The surface this antibody Fv covers, on an intracellular sulfur oxidation DsrE/DsrF family protein from Alcaligenes, is built from helices, neighboring strands and loops. VH lies over an acidic stretch and an extended loop, while VL reaches across the strands to a helix near the C-terminus.

Target sequence: MSTRVLLHAPTPDALERARSNARNLLKDIPDAQIRIIVNAQAVKTCIQGAEDECDTYTYLCPNTLRNQALQAPERFQTLGQGAITALVQLQAENWLYIRA

Starting design: VH: QVQLVESGGGVVRPGRSLRLSCAASGFTFKFKAMNWVRQAPGKGLEWVAYINFNGRVKYYRDSVKGRFTISRDDSKNTLYLQMNSLRTEDTAVYYCARQNYPGTNPKNGENKRIVWGLGTTVTVSS VL: DIVMTQSPLSLSVTPGEPASISCRSSQSVYKFLGHDLLDWYLQKPGHSPQLLIYLVSNRASGVPDRFSGSGSGTEYTLKISRVEAEDVGVYYCMQDDDFLLTFGQGTKLEIK

This is the structural model for those sequences.
């Protein structure tokens, strides 16, 4: 079973660190399963920024999108529940949690 | 519109080689993992090979390992399958397939999982 | 390596009658956010596979409500409450875990 890692990015600075951490982790463990979970202030920064290779495994909090009337580009995933609920559920599914 | 178009199939004798191509359009190819899936005549779908978005991770089914090589050229939005030492059991329609990470949003989940190409036919016969 | 086993491999159904297809996995199907990563595809004659049901029980866009999916763990079922002529084709269950796609053998549905 591959290493499963959550990188939690609630702020713009945490988003930048999460992307850097993901790239570095994939250099060391190329088949790691990584999910970047973005909520709060980082959501707007994420969708308004330039395309990033990490976007394909980046999951956006739907509550923030709705509250700020934002629409996620196709390159991102949108969670079906709030980010905190998703993080609790994923840790119960044996994902390692790292606050970026 | 998302589209995947395979080419390079044909009729060849056992032991020969073919190279399949899959031209992608309508999405950012360099951010997507890609697969080859095949289907022998009258048979079911069979996964063949996987390549991740940056090309550093490749997986193959055991029966093709050492003979087939998956690769990608992101500057041409093209996926490849090099098939060497072909056998009659490799006869199939070959599909390229774009793979997304799983989504749980009902509105977007279906469009983000797997997108199938049109298929290209490979026939290996003596 | 996970193995997906479908039963039956062939169905011949009178129009208007129900149909049921099972898919059993050799080990628990991978999960993401509480959802088993188990999908159903329909391949109509001469076409590429098309998504029917995703994440066990969610109908894809344009799929009639006579199609339903259920199951968990290692056992999953696709049901058609009333089979119609356009339902002819081969039905596949599929599991993925970020990189490996694993298909059942397929179930061919025909009209009597």

All structures and binding effects described here are predicted by computation, and none is measured. Numbering runs sequentially along each chain and follows no antibody scheme. Binder residues carry VH or VL, and residues without a prefix belong to the target. Each variant is built on, and compared with, the best design so far, called the template.

The first variant combines VH G103S in CDR-H3 with VL D98E in CDR-L3. The glycine only grazes Q77, while the aspartate rests against Q33 and forms a salt bridge with R35. The pair ranks better and becomes the template. VH S103 brushes Q77 and T78, and VL E98 keeps the aspartate's contacts while adding a hydrogen bond to Q33. VL Y30 also bonds to Q33, and VH K112 engages Q77 and the E74 backbone. Glutamate's extra reach may help, but neither swap can be credited alone.

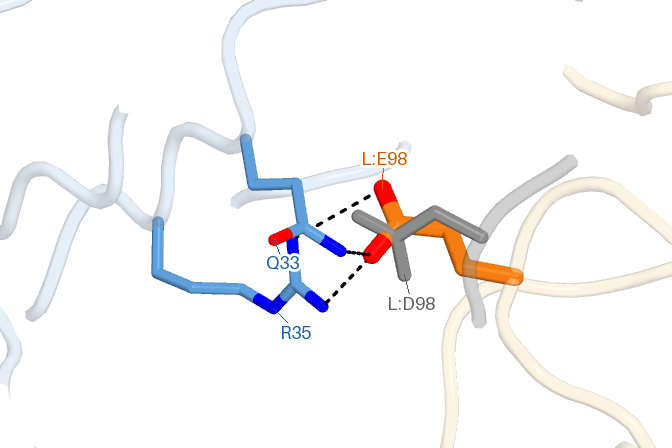
VL D98E beside Q33 and R35, with the old side chain in gray, the new one in orange and target residues in blue. These views use one predicted model apiece and draw its polar contacts as dashes; the discussion ignores those that don't recur across predictions.

VH N108Q lengthens a CDR-H3 amide that has no lasting contact with the target. The calculation favors it, and the swap is carried forward. The glutamine lies against Q77 and T78 and hydrogen-bonds to the T78 backbone. Nearby, VH S103 and VH N105 gain bonds to the backbone of T78 and L79 respectively, though VH T104 loses its bond to G80. The added methylene probably brings the amide within reach of this loop's main chain.

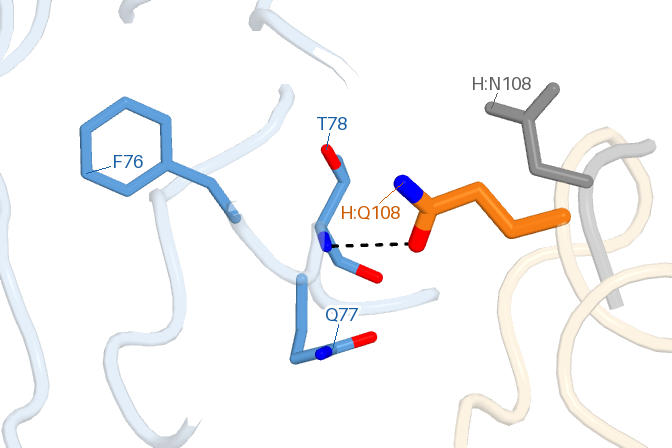
VH N108Q with target residues F76, Q77 and T78.

VH F31L in CDR-H1 comes together with VH Y59W in CDR-H2. The phenylalanine spreads over E51, D52, E53, T56 and R75, and the tyrosine hydrogen-bonds to D31. This variant ranks worse, so the template stands. Leucine retains the backbone hydrogen bond to T56 but no longer reaches E51 or D52, and tryptophan merely skims D31. Either the reduced coverage or the lost hydrogen bond could be responsible.

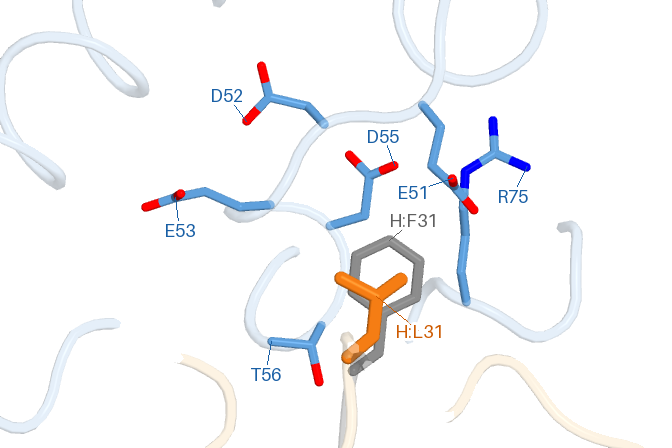
VH F31L among target residues E51, D52, E53, D55, T56 and R75.

In CDR-H1, VH T28L replaces a threonine that makes only glancing contact with E74. The ranking is essentially unchanged, and the swap is not kept. Leucine settles against R75, while VH N100 gains a hydrogen bond to Q77 and VH K112 a salt bridge to E74. The contacts do not explain why these additions bring no advantage.

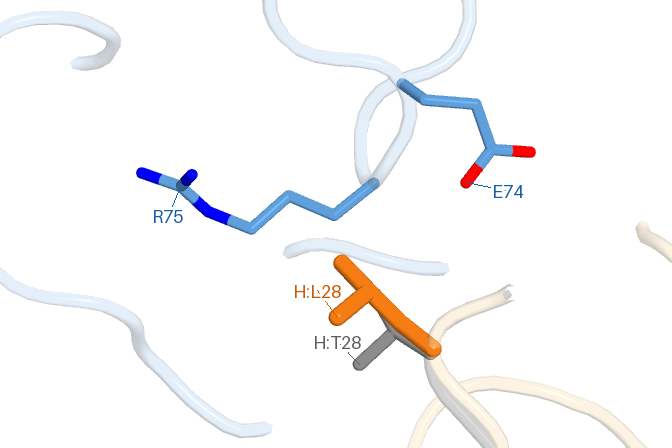
VH T28L near target residues E74 and R75.

VH F53L exchanges a CDR-H2 ring, which sits against T56 and Y57, for a branched aliphatic side chain. It is disfavored by the calculation and set aside. Leucine makes only faint contact with E53 and T56, and the bond between VH Y59 and D31 disappears. A flat, broad ring appears to cover this helical surface in a way that leucine cannot.

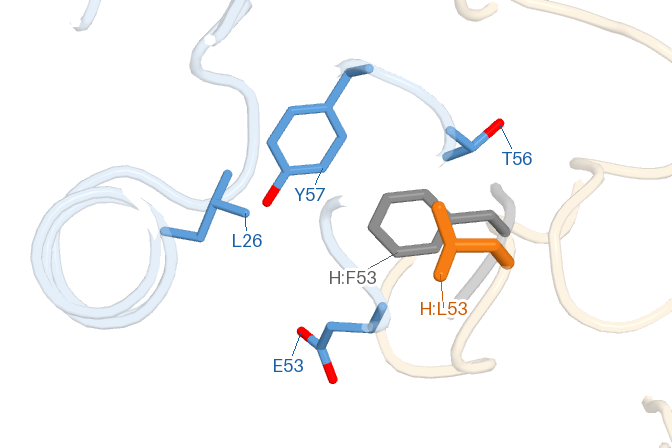
VH F53L with target residues L26, E53, T56 and Y57.

At the same position, VH F53M puts a flexible thioether in place of the ring on T56 and Y57. It ranks far worse, and phenylalanine stays. Methionine still contacts both residues, but VH K30 loses its salt bridge to E51, VH Y101 its contact with Q77, and VH N105 its contact with G80. Taken with the leucine result, this suggests that hydrophobicity is not enough here, and that the rigid ring helps seat the surrounding loops.

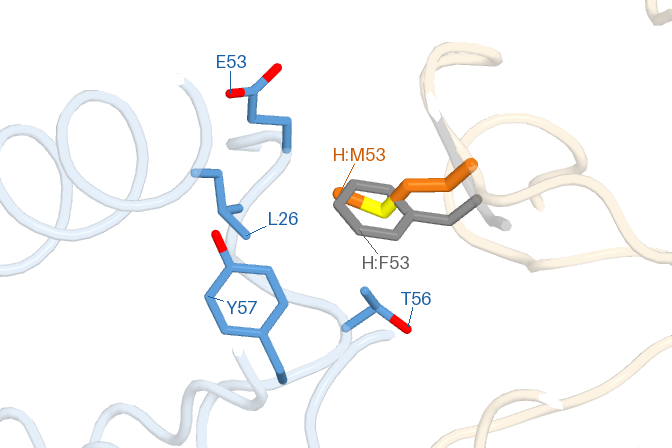
VH F53M with target residues L26, E53, T56 and Y57.

VH N105Q extends a CDR-H3 asparagine that lies along T78, L79 and G80 and hydrogen-bonds to the L79 backbone. The calculation strongly disfavors the variant, which is dropped. Glutamine retains only the contact with T78. Also gone are the bond from VH S103 to the T78 backbone, the salt bridge from VH K32 to E74, and the contact of VH F53 with T56. Asparagine seems already to have the length this site needs, so a longer amide may push its neighbors out of register.

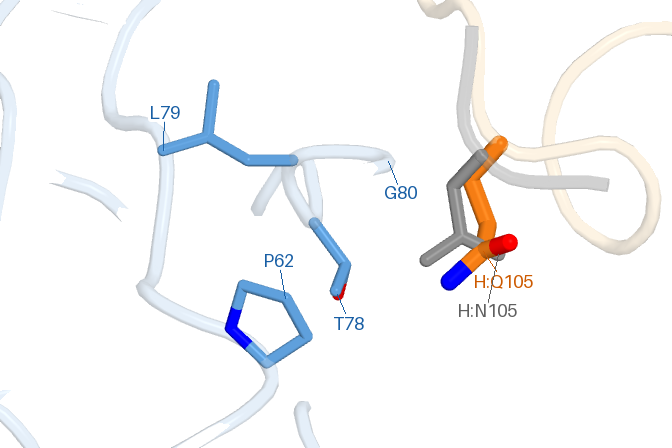
VH N105Q beside target residues P62, T78, L79 and G80.

Another variant changes aromatics in CDR-H1 and CDR-H3, with VH F31W and VH Y101N. The phenylalanine covers E51 through E53, T56 and R75, and the tyrosine nestles among R35, T56, Y57 and Q77. The result ranks far worse, and neither swap is retained. Tryptophan contacts D52 and E53 and keeps the backbone bond to T56. Asparagine makes backbone-mediated hydrogen bonds with T56 and Q77 but gives up the tyrosine's packing. The salt bridges to E51 and E74 also break, as does the bond from VH S103 to T78. Lost packing is a plausible cause, though this variant alone cannot separate the swaps.

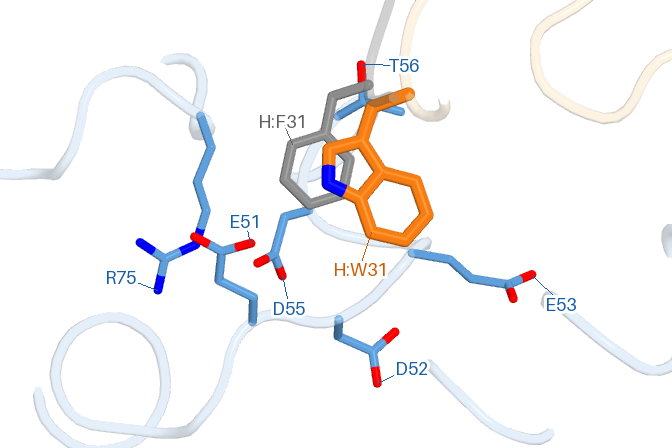
VH F31W among target residues E51, D52, E53, D55, T56 and R75.

VH Y101H places a smaller ring where tyrosine meets R35, T56, Y57 and Q77. It ranks level with the template, which keeps its tyrosine. Histidine still lies against T56 and Y57, and it hydrogen-bonds to both the side chain and the backbone of T56. An aromatic face on these residues may be the main requirement, with the new bonds offsetting the narrower coverage.

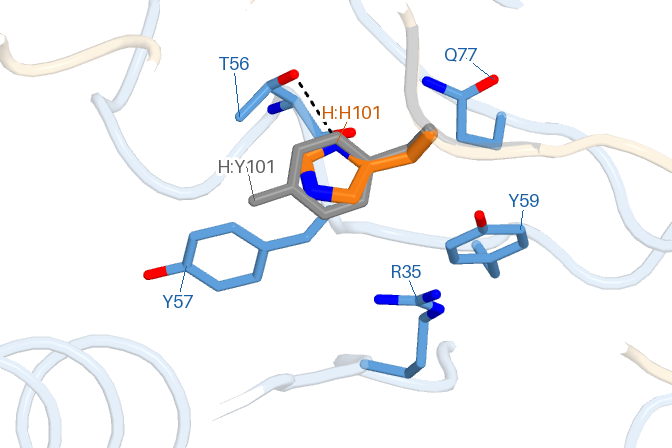
VH Y101H with target residues R35, T56, Y57, Y59 and Q77.

One position earlier in CDR-H3, VH N100D adds a negative charge where asparagine lightly brushes E74 and Q77. This swap is favored by the calculation and enters the template. The aspartate hydrogen-bonds to Q77, although it sits close to the like-charged E74. VH K112 gains a salt bridge to E74, and the backbone of VL D97 bonds to Q33. The new polar contacts may outweigh the repulsion, with the lysine perhaps tempering it.

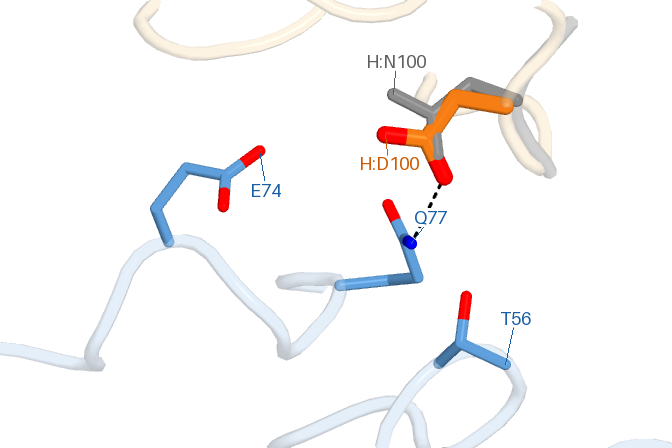
VH N100D near target residues T56, E74 and Q77.

VH D100Y and VH N105H together bring rings into CDR-H3. They replace the aspartate bonded to Q77 and the asparagine that follows T78 through G80 and bonds to the L79 backbone. The combination ranks worse and is not carried forward. Tyrosine contacts and hydrogen-bonds to E74, relieving the charge conflict but giving up Q77. Histidine covers the same stretch as asparagine without the L79 bond, and VH Q108 trades a bond to the F76 backbone for one to the T78 side chain. The original hydrogen-bond pattern probably suits this loop better, but each swap's share is unknown.

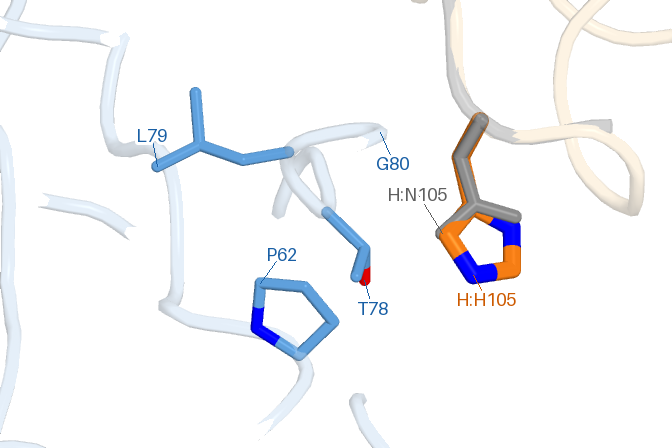
VH N105H beside target residues P62, T78, L79 and G80.

In CDR-L1, VL K31I swaps a lysine resting against E93 for a branched, uncharged residue. The variant ranks better and takes over as the template. Isoleucine itself hardly reaches E93. Elsewhere, VH T28 gains a hydrogen bond to E74 and VL E98 one to S2, while VH K112 loses its salt bridge to E74 and both VL Y30 and VL D97 lose their bonds to Q33. These mixed changes offer no clear reason for the gain.

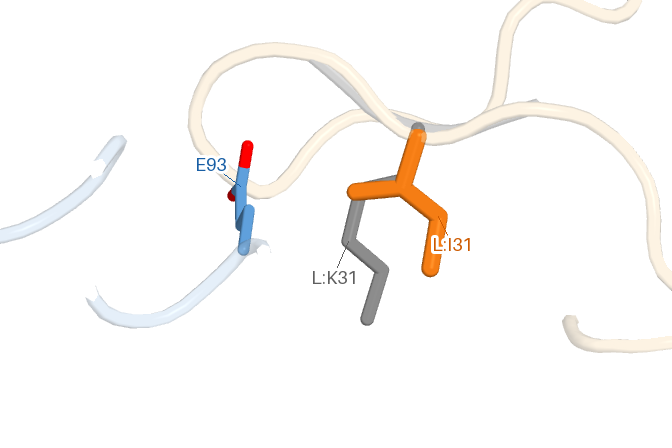
VL K31I next to target residue E93.

VH Y101P substitutes proline for the tyrosine lodged among R35, T56, Y57 and Q77. The calculation disfavors it, leaving the template as it was. Proline touches only Q77, and hydrogen bonds are lost from VH D100 and VH K112 to Q77 and from VH T28 to E74. New contacts with P30, D31 and Q33 evidently do not compensate. As in the asparagine variant, the likely cost is the missing aromatic face on T56 and Y57, and proline may also constrain the loop.

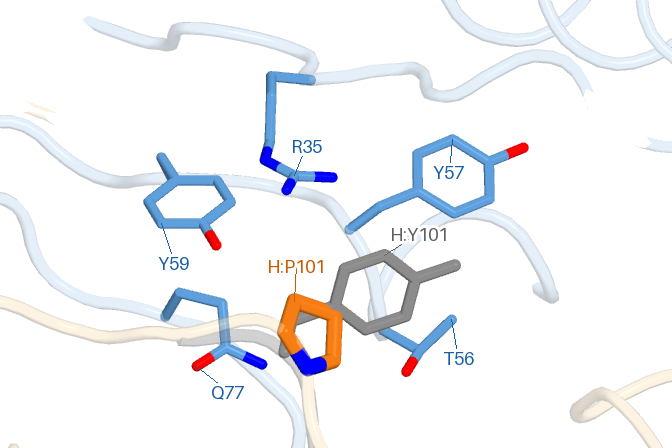
VH Y101P with target residues R35, T56, Y57, Y59 and Q77.

VH F31W now appears by itself, on a template whose phenylalanine contacts E51, D52, E53, D55, T56 and R75. The outcome is about even, and phenylalanine is retained. Tryptophan reproduces those contacts and the backbone bond to T56, with some reshuffling of polar contacts elsewhere. The site seems to accept either large aromatic. That points to VH Y101N as the likelier source of the earlier pair's steep drop, although the templates differ.

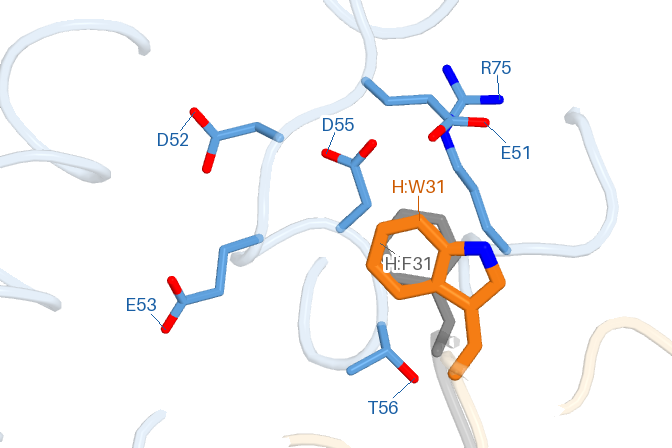
VH F31W shown against target residues E51, D52, E53, D55, T56 and R75.

Next door in CDR-H1, VH K30R alters the residue that forms a salt bridge with E51. The calculation shows no real preference, so lysine remains. Arginine makes the same bridge, which suggests that either positive side chain can serve.

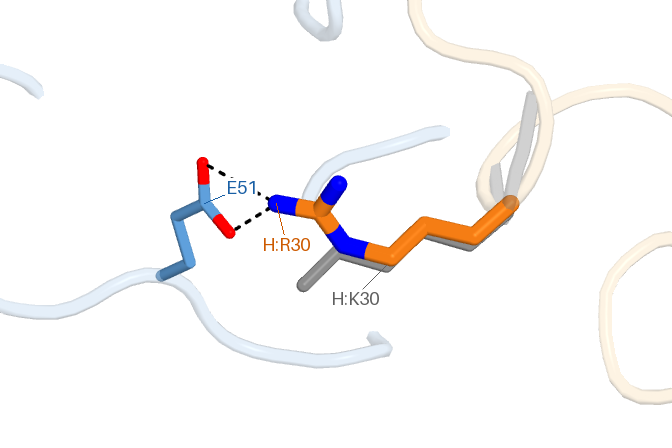
VH K30R next to target residue E51.

VL I31R puts a positive charge where isoleucine just skims E93. It ranks about the same and is not adopted. Arginine also makes only marginal contact with E93 and forms no salt bridge. Since a charged and a nonpolar residue fare alike, isoleucine's advantage over lysine is unlikely to come simply from removing a charge.

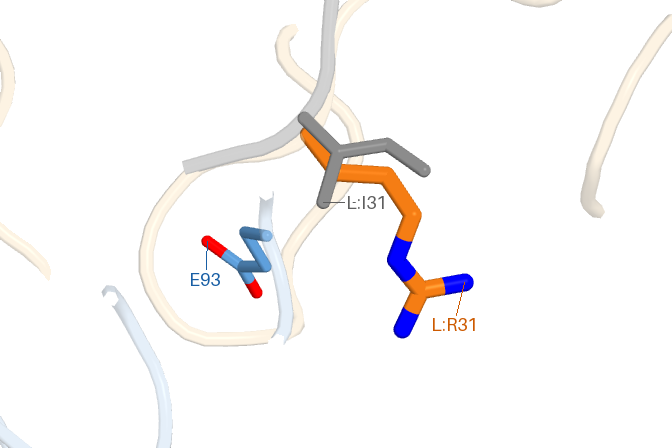
VL I31R next to target residue E93.

The best design overall carries VH N100D, VH G103S, VH N108Q, VL K31I and VL D98E. It ranks far better than the starting design, and its interface is predicted with confidence.

Final design: VH: QVQLVESGGGVVRPGRSLRLSCAASGFTFKFKAMNWVRQAPGKGLEWVAYINFNGRVKYYRDSVKGRFTISRDDSKNTLYLQMNSLRTEDTAVYYCARQDYPSTNPKQGENKRIVWGLGTTVTVSS VL: DIVMTQSPLSLSVTPGEPASISCRSSQSVYIFLGHDLLDWYLQKPGHSPQLLIYLVSNRASGVPDRFSGSGSGTEYTLKISRVEAEDVGVYYCMQDDEFLLTFGQGTKLEIK

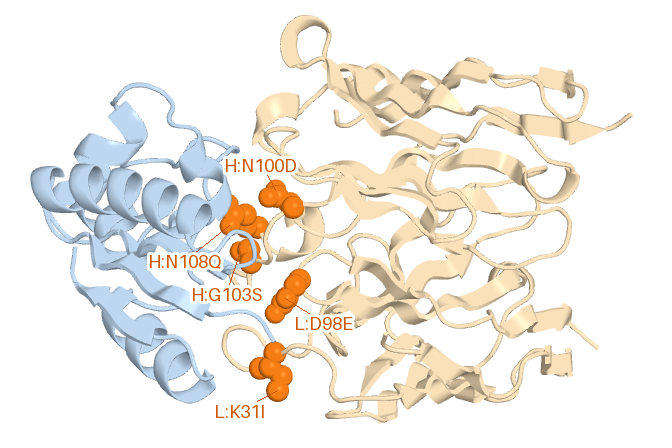
The whole final complex, with the target in pale blue, the binder in pale orange and side chains that differ from the start as orange spheres.

Against this target, the predictions favor aromatic side chains around the helical patch at T56 and Y57. That means phenylalanine or tryptophan at VH 31, phenylalanine at VH 53, and tyrosine or histidine at VH 101. Along the loop from E74 to G80 they favor polar residues of the appropriate length: asparagine at VH 105 and glutamine at VH 108 to meet the backbone, and aspartate at VH 100 to meet Q77. VH S103 and VH K112 also bond to this loop, although the serine is only assessed together with VL E98.

In the final model, basic residues meet the acidic rim, with VH K30 at E51, VH R56 at E53 and VH K32 at E74, and arginine serves equally at VH 30. VL F32 and VL L33 cover the patch around Y59, L90 and W95, and the CDR-L1 backbone bonds to E93, but no variant tests those positions. At VL 31, isoleucine is preferred to lysine and arginine matches it, for reasons that remain unclear.

The predictions argue against leucine or methionine at VH 53, proline and probably asparagine at VH 101, and glutamine at VH 105. They also disfavor VH F31L paired with VH Y59W, and VH D100Y paired with VH N105H. Overall, they favor keeping rings on the helical patch and fitting each polar side chain to its distance from the target loop.